# Antibody Fv mutants against ribosomal protein bL21

Target, large ribosomal subunit protein bL21 (rplU): MAEKPAAKPKAAAAKAEAKDQSDSYAIVEASGQQFWLQPNRYYDLDRLQAAVDDTVTLENVLLIKDGKNDTTVGQPYVKGASVELKVMDHRRGPKIIVYKMRPKKKTRRKNGHRQELTRVMVQSISIDGKALS

Starting Fv, numbered sequentially along each chain: VH: QVQLQESGPGLVKPSQTLSLTCTVSGYSITSLYYWHWIRQHPGKGLEWIGSIFYSGSTEYNPSLKSLVTISADTSKNQFSLKLSSVTAADTAVYYCARSEKQLMGYFDYWGQGTTVTVSS VL: DIQMTQSPSSVSASVGDRVTITCKASVWISSYVAWYQQKPGKAPEPLIYAASSLQSGVPSRFSGSGSGTDFTLTISSLQPEDFATYYCQQYYMMPLTFGQGTKLEIK

Predicted structure:
């Protein structure tokens, strides 16, 4: 569900007073997928066991970019890096149609499916206990 | 016809707590919607105050975080705003609003608004 | 916080004119932009969501475009009821933020 940043804004000379903290992100690995997480955005992840308002910490961080254009790349994970999430709600995703083709019978089965999801809000991205946002 | 209605006192003294209630008609506040408070200062733009999710989870504008509490009373189908330690800067028209879970943060319904003046 | 900067601050126009209002975000926000119309003494009314999707019941003379950082609201042929203040709003990231508004006045 999380949107990939397509491109950074092209404002090369950011205003001196402007904070660029909203340009910070972490790429994390969960369930064999990569997620591009930005502070203060919500994302729908596969269902988590945590309760609403619990904090969940992701530590499989592949890359961190802070708002100062510094990039830290993991090998494969950035040591001491974490992303703190707050559980907002548990929900089911949009209904989708899942087709199954049965070999040798050449039949299709149409199944409705709704993925179990947990909506989380990214609270912070940290390296060695120091939050970037 | 508006299905969200703000209520509360129109005049509040400095340092007191502003308390407003939004009464929701036509749907349950526990339905798959998010509920918001937004204010509009005189001659100025709109400012999001905070939200309460149907799950009961809350999010607040960081500029107000230590001063604001949003809560829900599901038996009355209402959600409420408390803003503590008000000053003249909190004088505004206060709106409650709704968003769908798929478009969280897009306000597809608004209340009529209620004017709150903070004055001695 | 994401700043939403609208241009122009105000515009004077006649019935039948085409009007374009722009909104620029301080960072990339995909298409997570809404537009609202507000008449004096009334609450804002939704017009556009997802940068270009028309809210149900909104006349087709309203349209929205853009993605990333630059967004536009266009009214193709002004009607008397369109004289109002217009706001853009981002819902990409918390806190939710609005543009400062564009007042559309009769010439």
């Amino acid at each position: 569900m999380a949107e990939k940043p397509a491109a950074k804004p092209k404002a090369a000379a950011a205003k001196a007073e402007a904070k660029d903290q909203s340009d910070s992100y972490a790429i994390v690995e969960a369930s064999g997928q990569q997620f591009w997480l930005q502070p203060n955005r919500y994302y729908d992840l596969d269902r988590l066991q945590a309760a609403v308002d619990d904090t969940v910490t992701l530590e499989n961080v592949l890359l961190i970019k802070d708002g100062k254009n510094d990039t830290t790349v993991g090998q494969p994970y950035v040591k001491g890096a974490s992303v703190e999430l707050k559980v907002m709600d548990h929900r089911r995703g949009p209904k989708i149609i899942v087709y199954k083709m049965r070999p040798k019978k050449k039949t299709r089965r149409k199944n409705g499916h709704r993925q179990e999801l947990t909506r989380v809000m990214v609270q912070s991205i940290s390296i060695d206990g120091k939050a970037l946002s | 016809q508006v299905q969200l209605q703000e209520s509360g006192p129109g005049l509040v003294k400095p340092s007191q707590t502003l308390s407003l209630t939004c009464t929701v008609s036509g749907y349950s506040i526990t339905s798959l919607y998010y509920w918001h408070w937004i204010r509009q200062h005189p001659g100025k733009g709109l400012e999001w105050i905070g939200s309460i999710f149907y799950s009961g989870s809350t999010e607040y504008n960081p500029s107000l975080k230590s001063l604001v509490t949003i809560s829900a009373d599901t038996s009355k189908n209402q959600f409420s705003l408390k803003l503590s330690s008000v000053t003249a800067a909190d004088t505004a028209v206060y709106y409650c609003a709704r968003s769908e879970k798929q478009l969280m943060g897009y306000f597809d319904y608004w209340g009529q608004g209620t004017t709150v003046t903070v004055s001695s | 916080d994401i700043q939403m900067t609208q241009s122009p601050s105000s515009v004077s126009a006649s019935v039948g004119d085409r009007v374009t209002i722009t909104c620029k975000a301080s960072v990339w926000i995909s298409s997570y932009v809404a537009w609202y119309q507000q008449k004096p003494g009334k609450a804002p009314e939704p017009l556009i969501y997802a940068a270009s999707s028309l809210q149900s019941g909104v006349p087709s003379r309203f349209s929205g475009s853009g993605s990333g950082t630059d967004f536009t609201l266009t009214i193709s042929s002004l009607q008397p009821e369109d004289f109002a203040t217009y706001y853009c709003q981002q819902y990409y990231m918390m806190p939710l933020t609005f543009g400062q508004g564009t007042k559309l006045e009769i010439k």

All structures and effects on binding were computed, not measured.

## 1. Heavy T58F

Bearing heavy T58F, the Fv was predicted to bind far less strongly than the starting design, which remained the incumbent. In CDR-H2, heavy T58 had hydrogen-bonded through its backbone to target K86. The mutant could not be placed reliably on the target, so any disruption of the loop by the bulky ring remained conjecture.

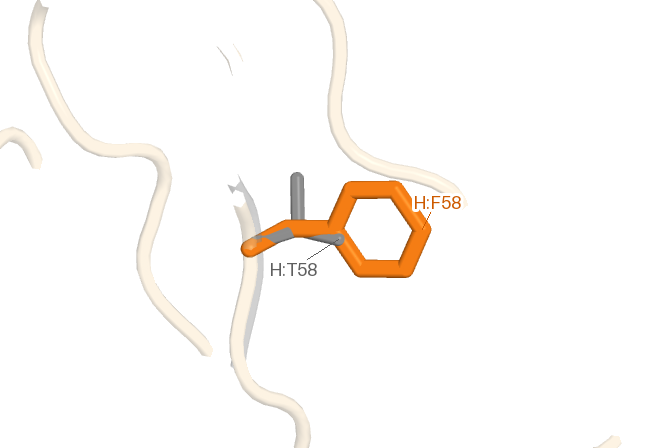
Heavy T58F, with the old binder overlaid on the new pose, the old side chain gray and the new orange; target residues, blue in other close-ups, were too distant to draw. Dashes in these pictures mark polar contacts in a single prediction; the discussion ignores those that don't recur across predictions.

## 2. Heavy Q102M

Heavy Q102M was expected to weaken the complex greatly and was discarded. Heavy Q102, in CDR-H3, had only grazed target R91, yet methionine left the Fv without a dependable binding mode. So faint a contact did not explain so large a loss.

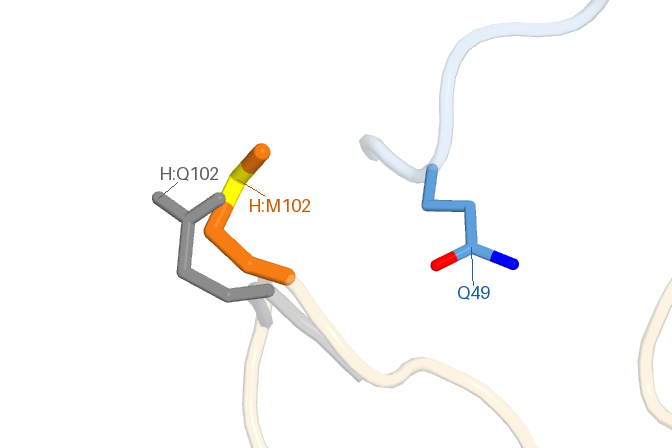
Heavy Q102M and target Q49, with the old binder overlaid on the new pose.

## 3. Heavy Q102W

Versus the incumbent, the heavy Q102W mutant was predicted to be about as good a binder, and it was not retained. Tryptophan lay against target R91 and P94, and the Fv shifted. Heavy Y54 gained a hydrogen bond to target R91, while heavy F53 and light M94 reached target Y42. These added contacts brought no net advantage.

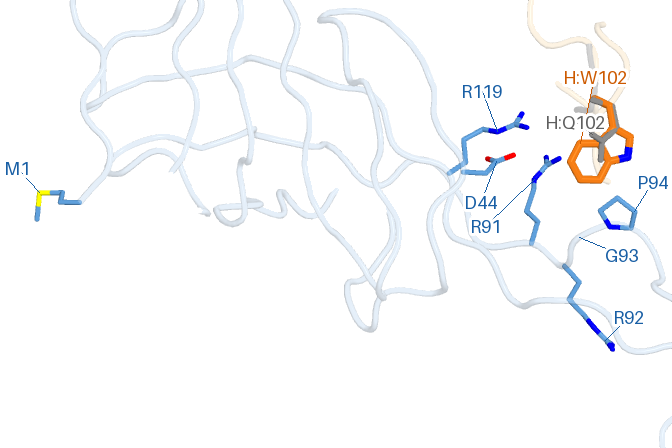
Heavy Q102W among target residues including R91, P94 and R119.

## 4. Heavy Q102E

The heavy Q102E mutant was modelled to engage the target more strongly than the incumbent did, and replaced it. Glutamate made no persistent target contact, so direct interactions did not account for the gain. Its negative charge may have been attracted to nearby target R91, an effect unavailable to glutamine, methionine or tryptophan.

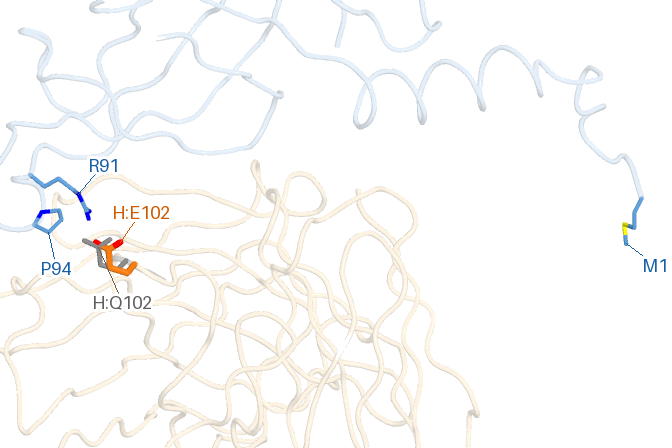
Heavy Q102E with target M1, R91 and P94.

## 5. Heavy S57L

For heavy S57L, the prediction was weaker binding, and the incumbent stood. Heavy S57, in CDR-H2, had hydrogen-bonded to target D53 and rested against target M88. Leucine touched both, along with target K86, but could not supply the hydrogen bond. The Fv shifted, gaining some contacts but losing others, including the backbone bond from heavy T58 to target K86. A small hydroxyl probably suited this spot beside an aspartate better than a larger hydrocarbon did.

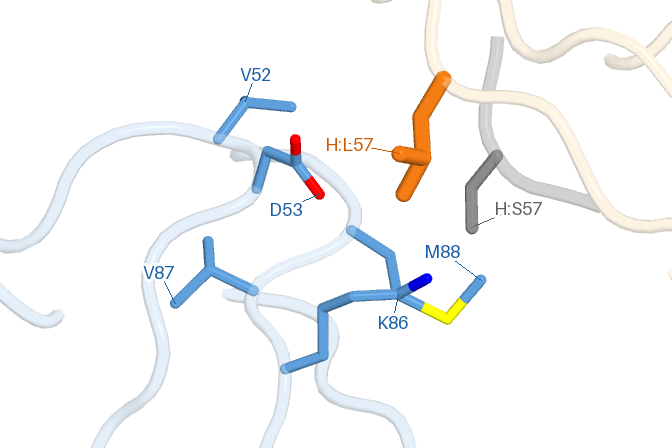
Heavy S57L with target D53, K86 and M88 among its neighbours.

## 6. Heavy M104V

Bearing heavy M104V, the Fv had essentially unchanged predicted affinity, and the mutation was dropped. In CDR-H3, methionine had touched target Y42 and M88, whereas the shorter valine reached only Y42. New contacts appeared elsewhere, with target E17, D20 and S22. Either these compensated, or reaching target M88 from this position mattered little.

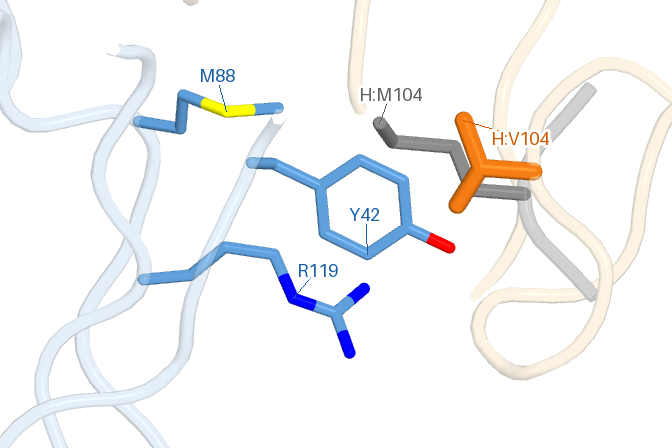
Heavy M104V with target Y42, M88 and R119.

## 7. Light M94T

Light M94T was expected to leave the complex about as stable, and was not adopted. This CDR-L3 position kept its backbone-to-backbone hydrogen bond with target N40 and its contact with target M121, and added target Y42. Among other rearrangements, heavy E59 lost its salt bridge to target K86. The tolerance may have reflected a main-chain bond that either residue could provide.

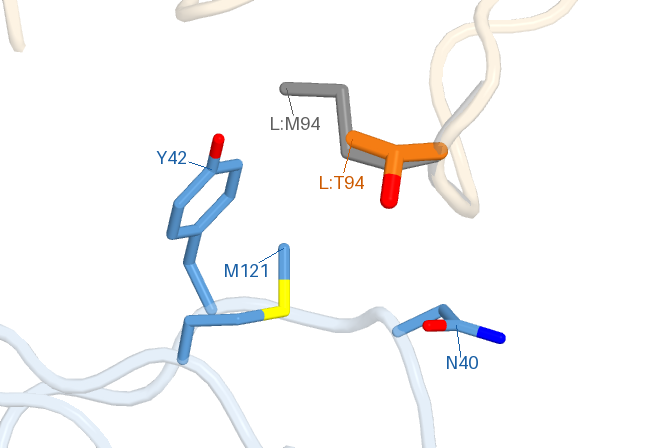
Light M94T with target N40, Y42 and M121.

## 8. Heavy K101E and light M94F

Versus the incumbent, the mutant combining heavy K101E and light M94F was predicted to be the stronger binder, and both mutations were carried forward. In a shifted pose, heavy E101 of CDR-H3 kept the backbone hydrogen bond to target R119 and added packing and a salt bridge with target R91, despite lying near the like-charged target D89. Light F94 preserved methionine's contacts with target N40 and M121. Charge pairing offered a plausible explanation, but neither mutation was tested alone.

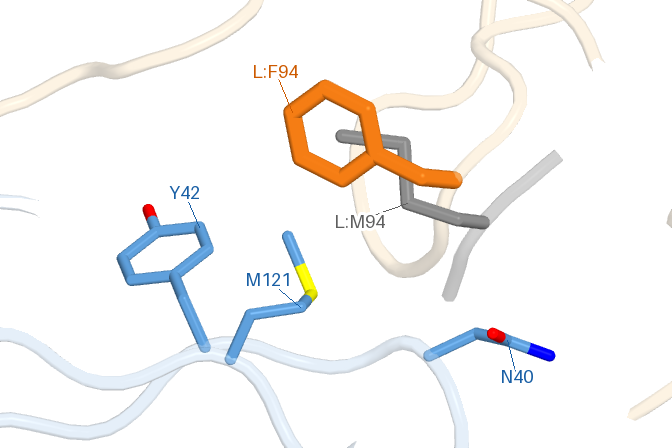
Light M94F with target N40, Y42 and M121.

## 9. Heavy S57Q and light V27T

The mutant with heavy S57Q and light V27T was computed to engage the target far less strongly than the incumbent did, and was rejected. Heavy S57 had contacted target D53 and M88, while light V27, in CDR-L1, had leaned on target S22. No trustworthy pose emerged. Glutamine, like leucine, may have been too large for the serine's site, although the light-chain mutation could also have contributed.

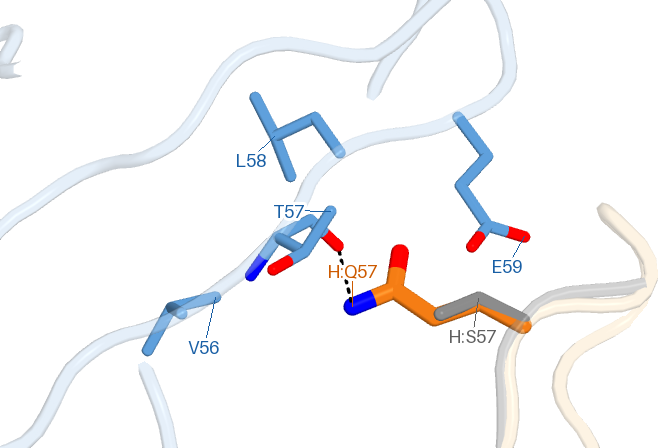
Heavy S57Q and target V56, T57, L58 and E59, with the old binder overlaid on the new pose.

## 10. Heavy F53L and light F94M

For heavy F53L with light F94M, the prediction was much weaker binding, and neither was kept. Heavy F53, in CDR-H2, had covered target M88, and light F94 had met target N40 and M121. The mutant's placement was too uncertain to assign contacts. Because earlier designs had accommodated light M94, suspicion fell on the loss of aromatic packing against target M88, though heavy F53L was never isolated.

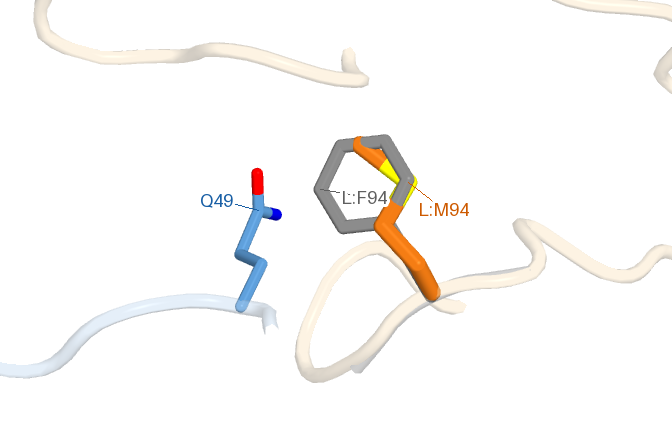
Light F94M and target Q49, with the old binder overlaid on the new pose.

## 11. Heavy M104L and light S30Y

Bearing heavy M104L and light S30Y, the Fv was predicted to bind slightly more strongly and became the incumbent. Leucine retained hydrophobic contact with target Y42 but no longer reached target M88. Light position 30, in CDR-L1, made no lasting target contact as either residue. The pose moved, and light M93 parted from target R41. These changes neither explained the small gain nor assigned it to one mutation.

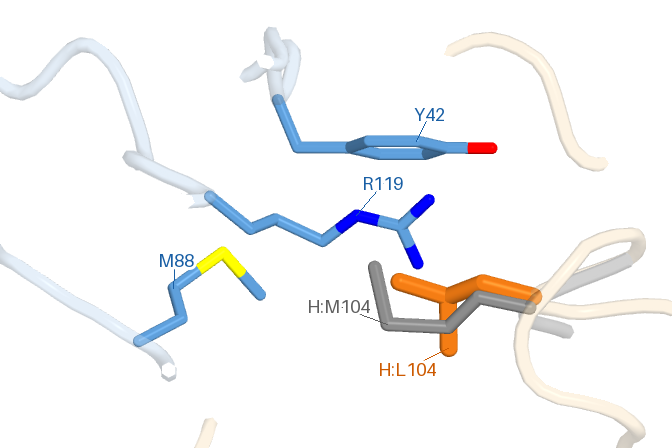
Heavy M104L with target Y42, M88 and R119.

## 12. Heavy E101D and heavy L104N

Together, heavy E101D and L104N were expected to weaken the complex severely, and both were discarded. Aspartate formed salt bridges with target R91 and R119 but lacked glutamate's packing on the former and backbone bond to the latter. Asparagine still touched target Y42, now with a polar amide. The light chain gained contacts at target D20 and Q21, while hydrogen bonds from heavy Y34 to target D89 and light Y32 to target R41 disappeared. The shorter acid, the loss of hydrophobicity, or both may have been responsible.

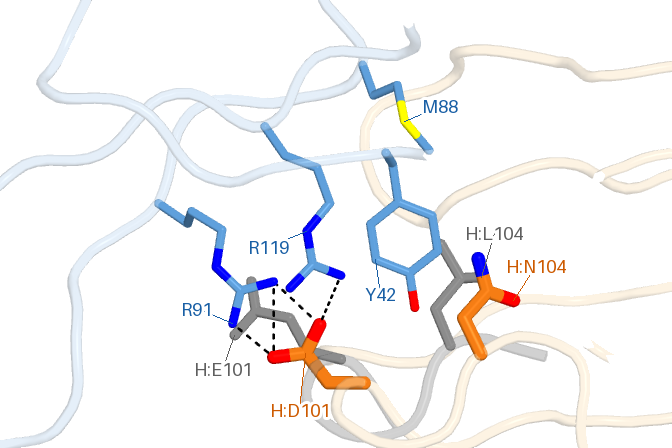
Heavy E101D and L104N with target Y42, M88, R91 and R119.

## 13. Light Y92L and light F94Y

Versus the incumbent, the light Y92L and F94Y mutant was predicted to be by far the weaker binder, and was set aside. Light Y92, in CDR-L3, had packed against and hydrogen-bonded to target Q38 and R41, the latter through its backbone. Leucine kept only the packing on target R41, whereas light Y94 maintained phenylalanine's contacts. The Fv shifted, with CDR-H3 reaching target K4 and K8 and heavy E102 losing the salt bridge it had by then formed with target R91. Removal of the light Y92 ring and hydroxyl seemed the likelier cause, but the mutations were not separated.

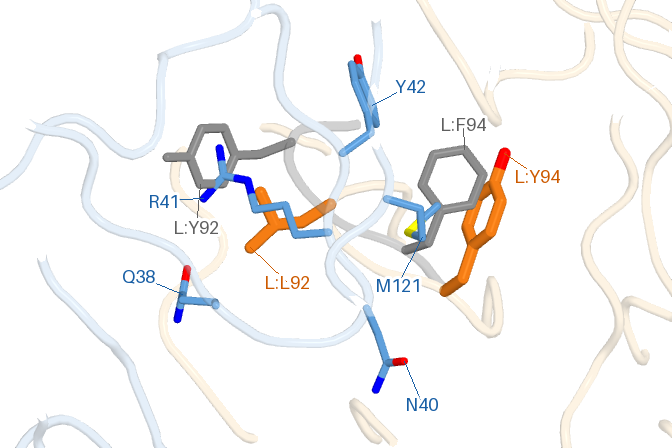
Light Y92L and F94Y with target Q38, N40, R41, Y42 and M121.

## 14. Heavy L104Y and light W28R

The mutant with heavy L104Y and light W28R was modelled to engage the target less strongly than the incumbent did, and was not retained. Heavy Y104 reached target M88 as well as Y42. In CDR-L1, light R28 formed a salt bridge with target E17, where tryptophan had held no stable contact. However, light Y32, Y92 and M93 lost interactions with target R41, Q38 and N40, respectively, which may have outweighed the additions.

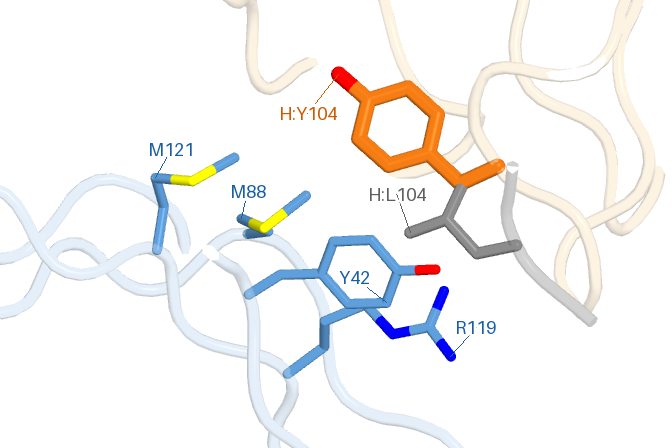
Heavy L104Y with target Y42, M88, R119 and M121.

## Final design and target preferences

The best design was mutant 11, carrying heavy K101E, Q102E and M104L with light S30Y and M94F. It was predicted to bind far more strongly than the starting Fv, through a confidently modelled interface.

Final sequence: VH: QVQLQESGPGLVKPSQTLSLTCTVSGYSITSLYYWHWIRQHPGKGLEWIGSIFYSGSTEYNPSLKSLVTISADTSKNQFSLKLSSVTAADTAVYYCARSEEELLGYFDYWGQGTTVTVSS VL: DIQMTQSPSSVSASVGDRVTITCKASVWIYSYVAWYQQKPGKAPEPLIYAASSLQSGVPSRFSGSGSGTDFTLTISSLQPEDFATYYCQQYYMFPLTFGQGTKLEIK

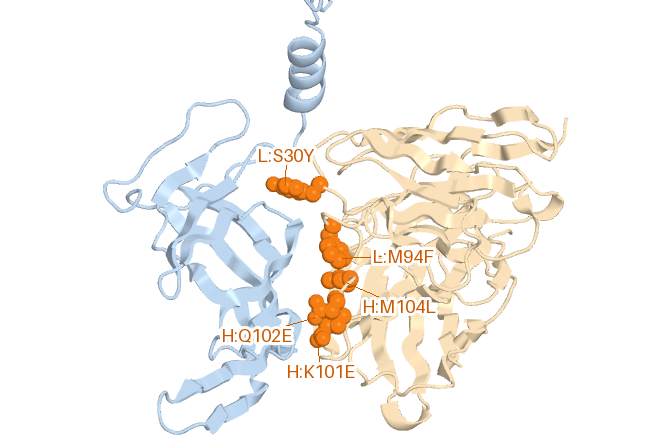
The final complex, with the target pale blue, the binder pale orange and side chains that differ from the start as orange spheres.

The predictions favored glutamates at heavy 101 and 102, both ultimately paired with target R91, although only heavy Q102E was shown to help alone. Nearby, heavy Y34 hydrogen-bonded to target D89 and R119. Along target K86 to D89, they favored leaving CDR-H2 intact, with aromatic heavy F53 on target M88, small polar heavy S57 beside target D53, and heavy T58 and E59 holding target K86.

Around target Q38 to Y42, the favored arrangement had tyrosines at light 32 and 92 and a nonaromatic hydrophobic residue at heavy 104. Light 94, bonded through its backbone, accommodated methionine, threonine or phenylalanine.

The predictions argued against bulk at heavy 57 or 58 and methionine at heavy 102. From paired mutations only, they also cautioned against replacing heavy F53 or light Y92 with leucine, shortening heavy E101, or placing asparagine or tyrosine at heavy 104. Extra contacts with the target's N-terminal region did not appear to repay losses in the central interface.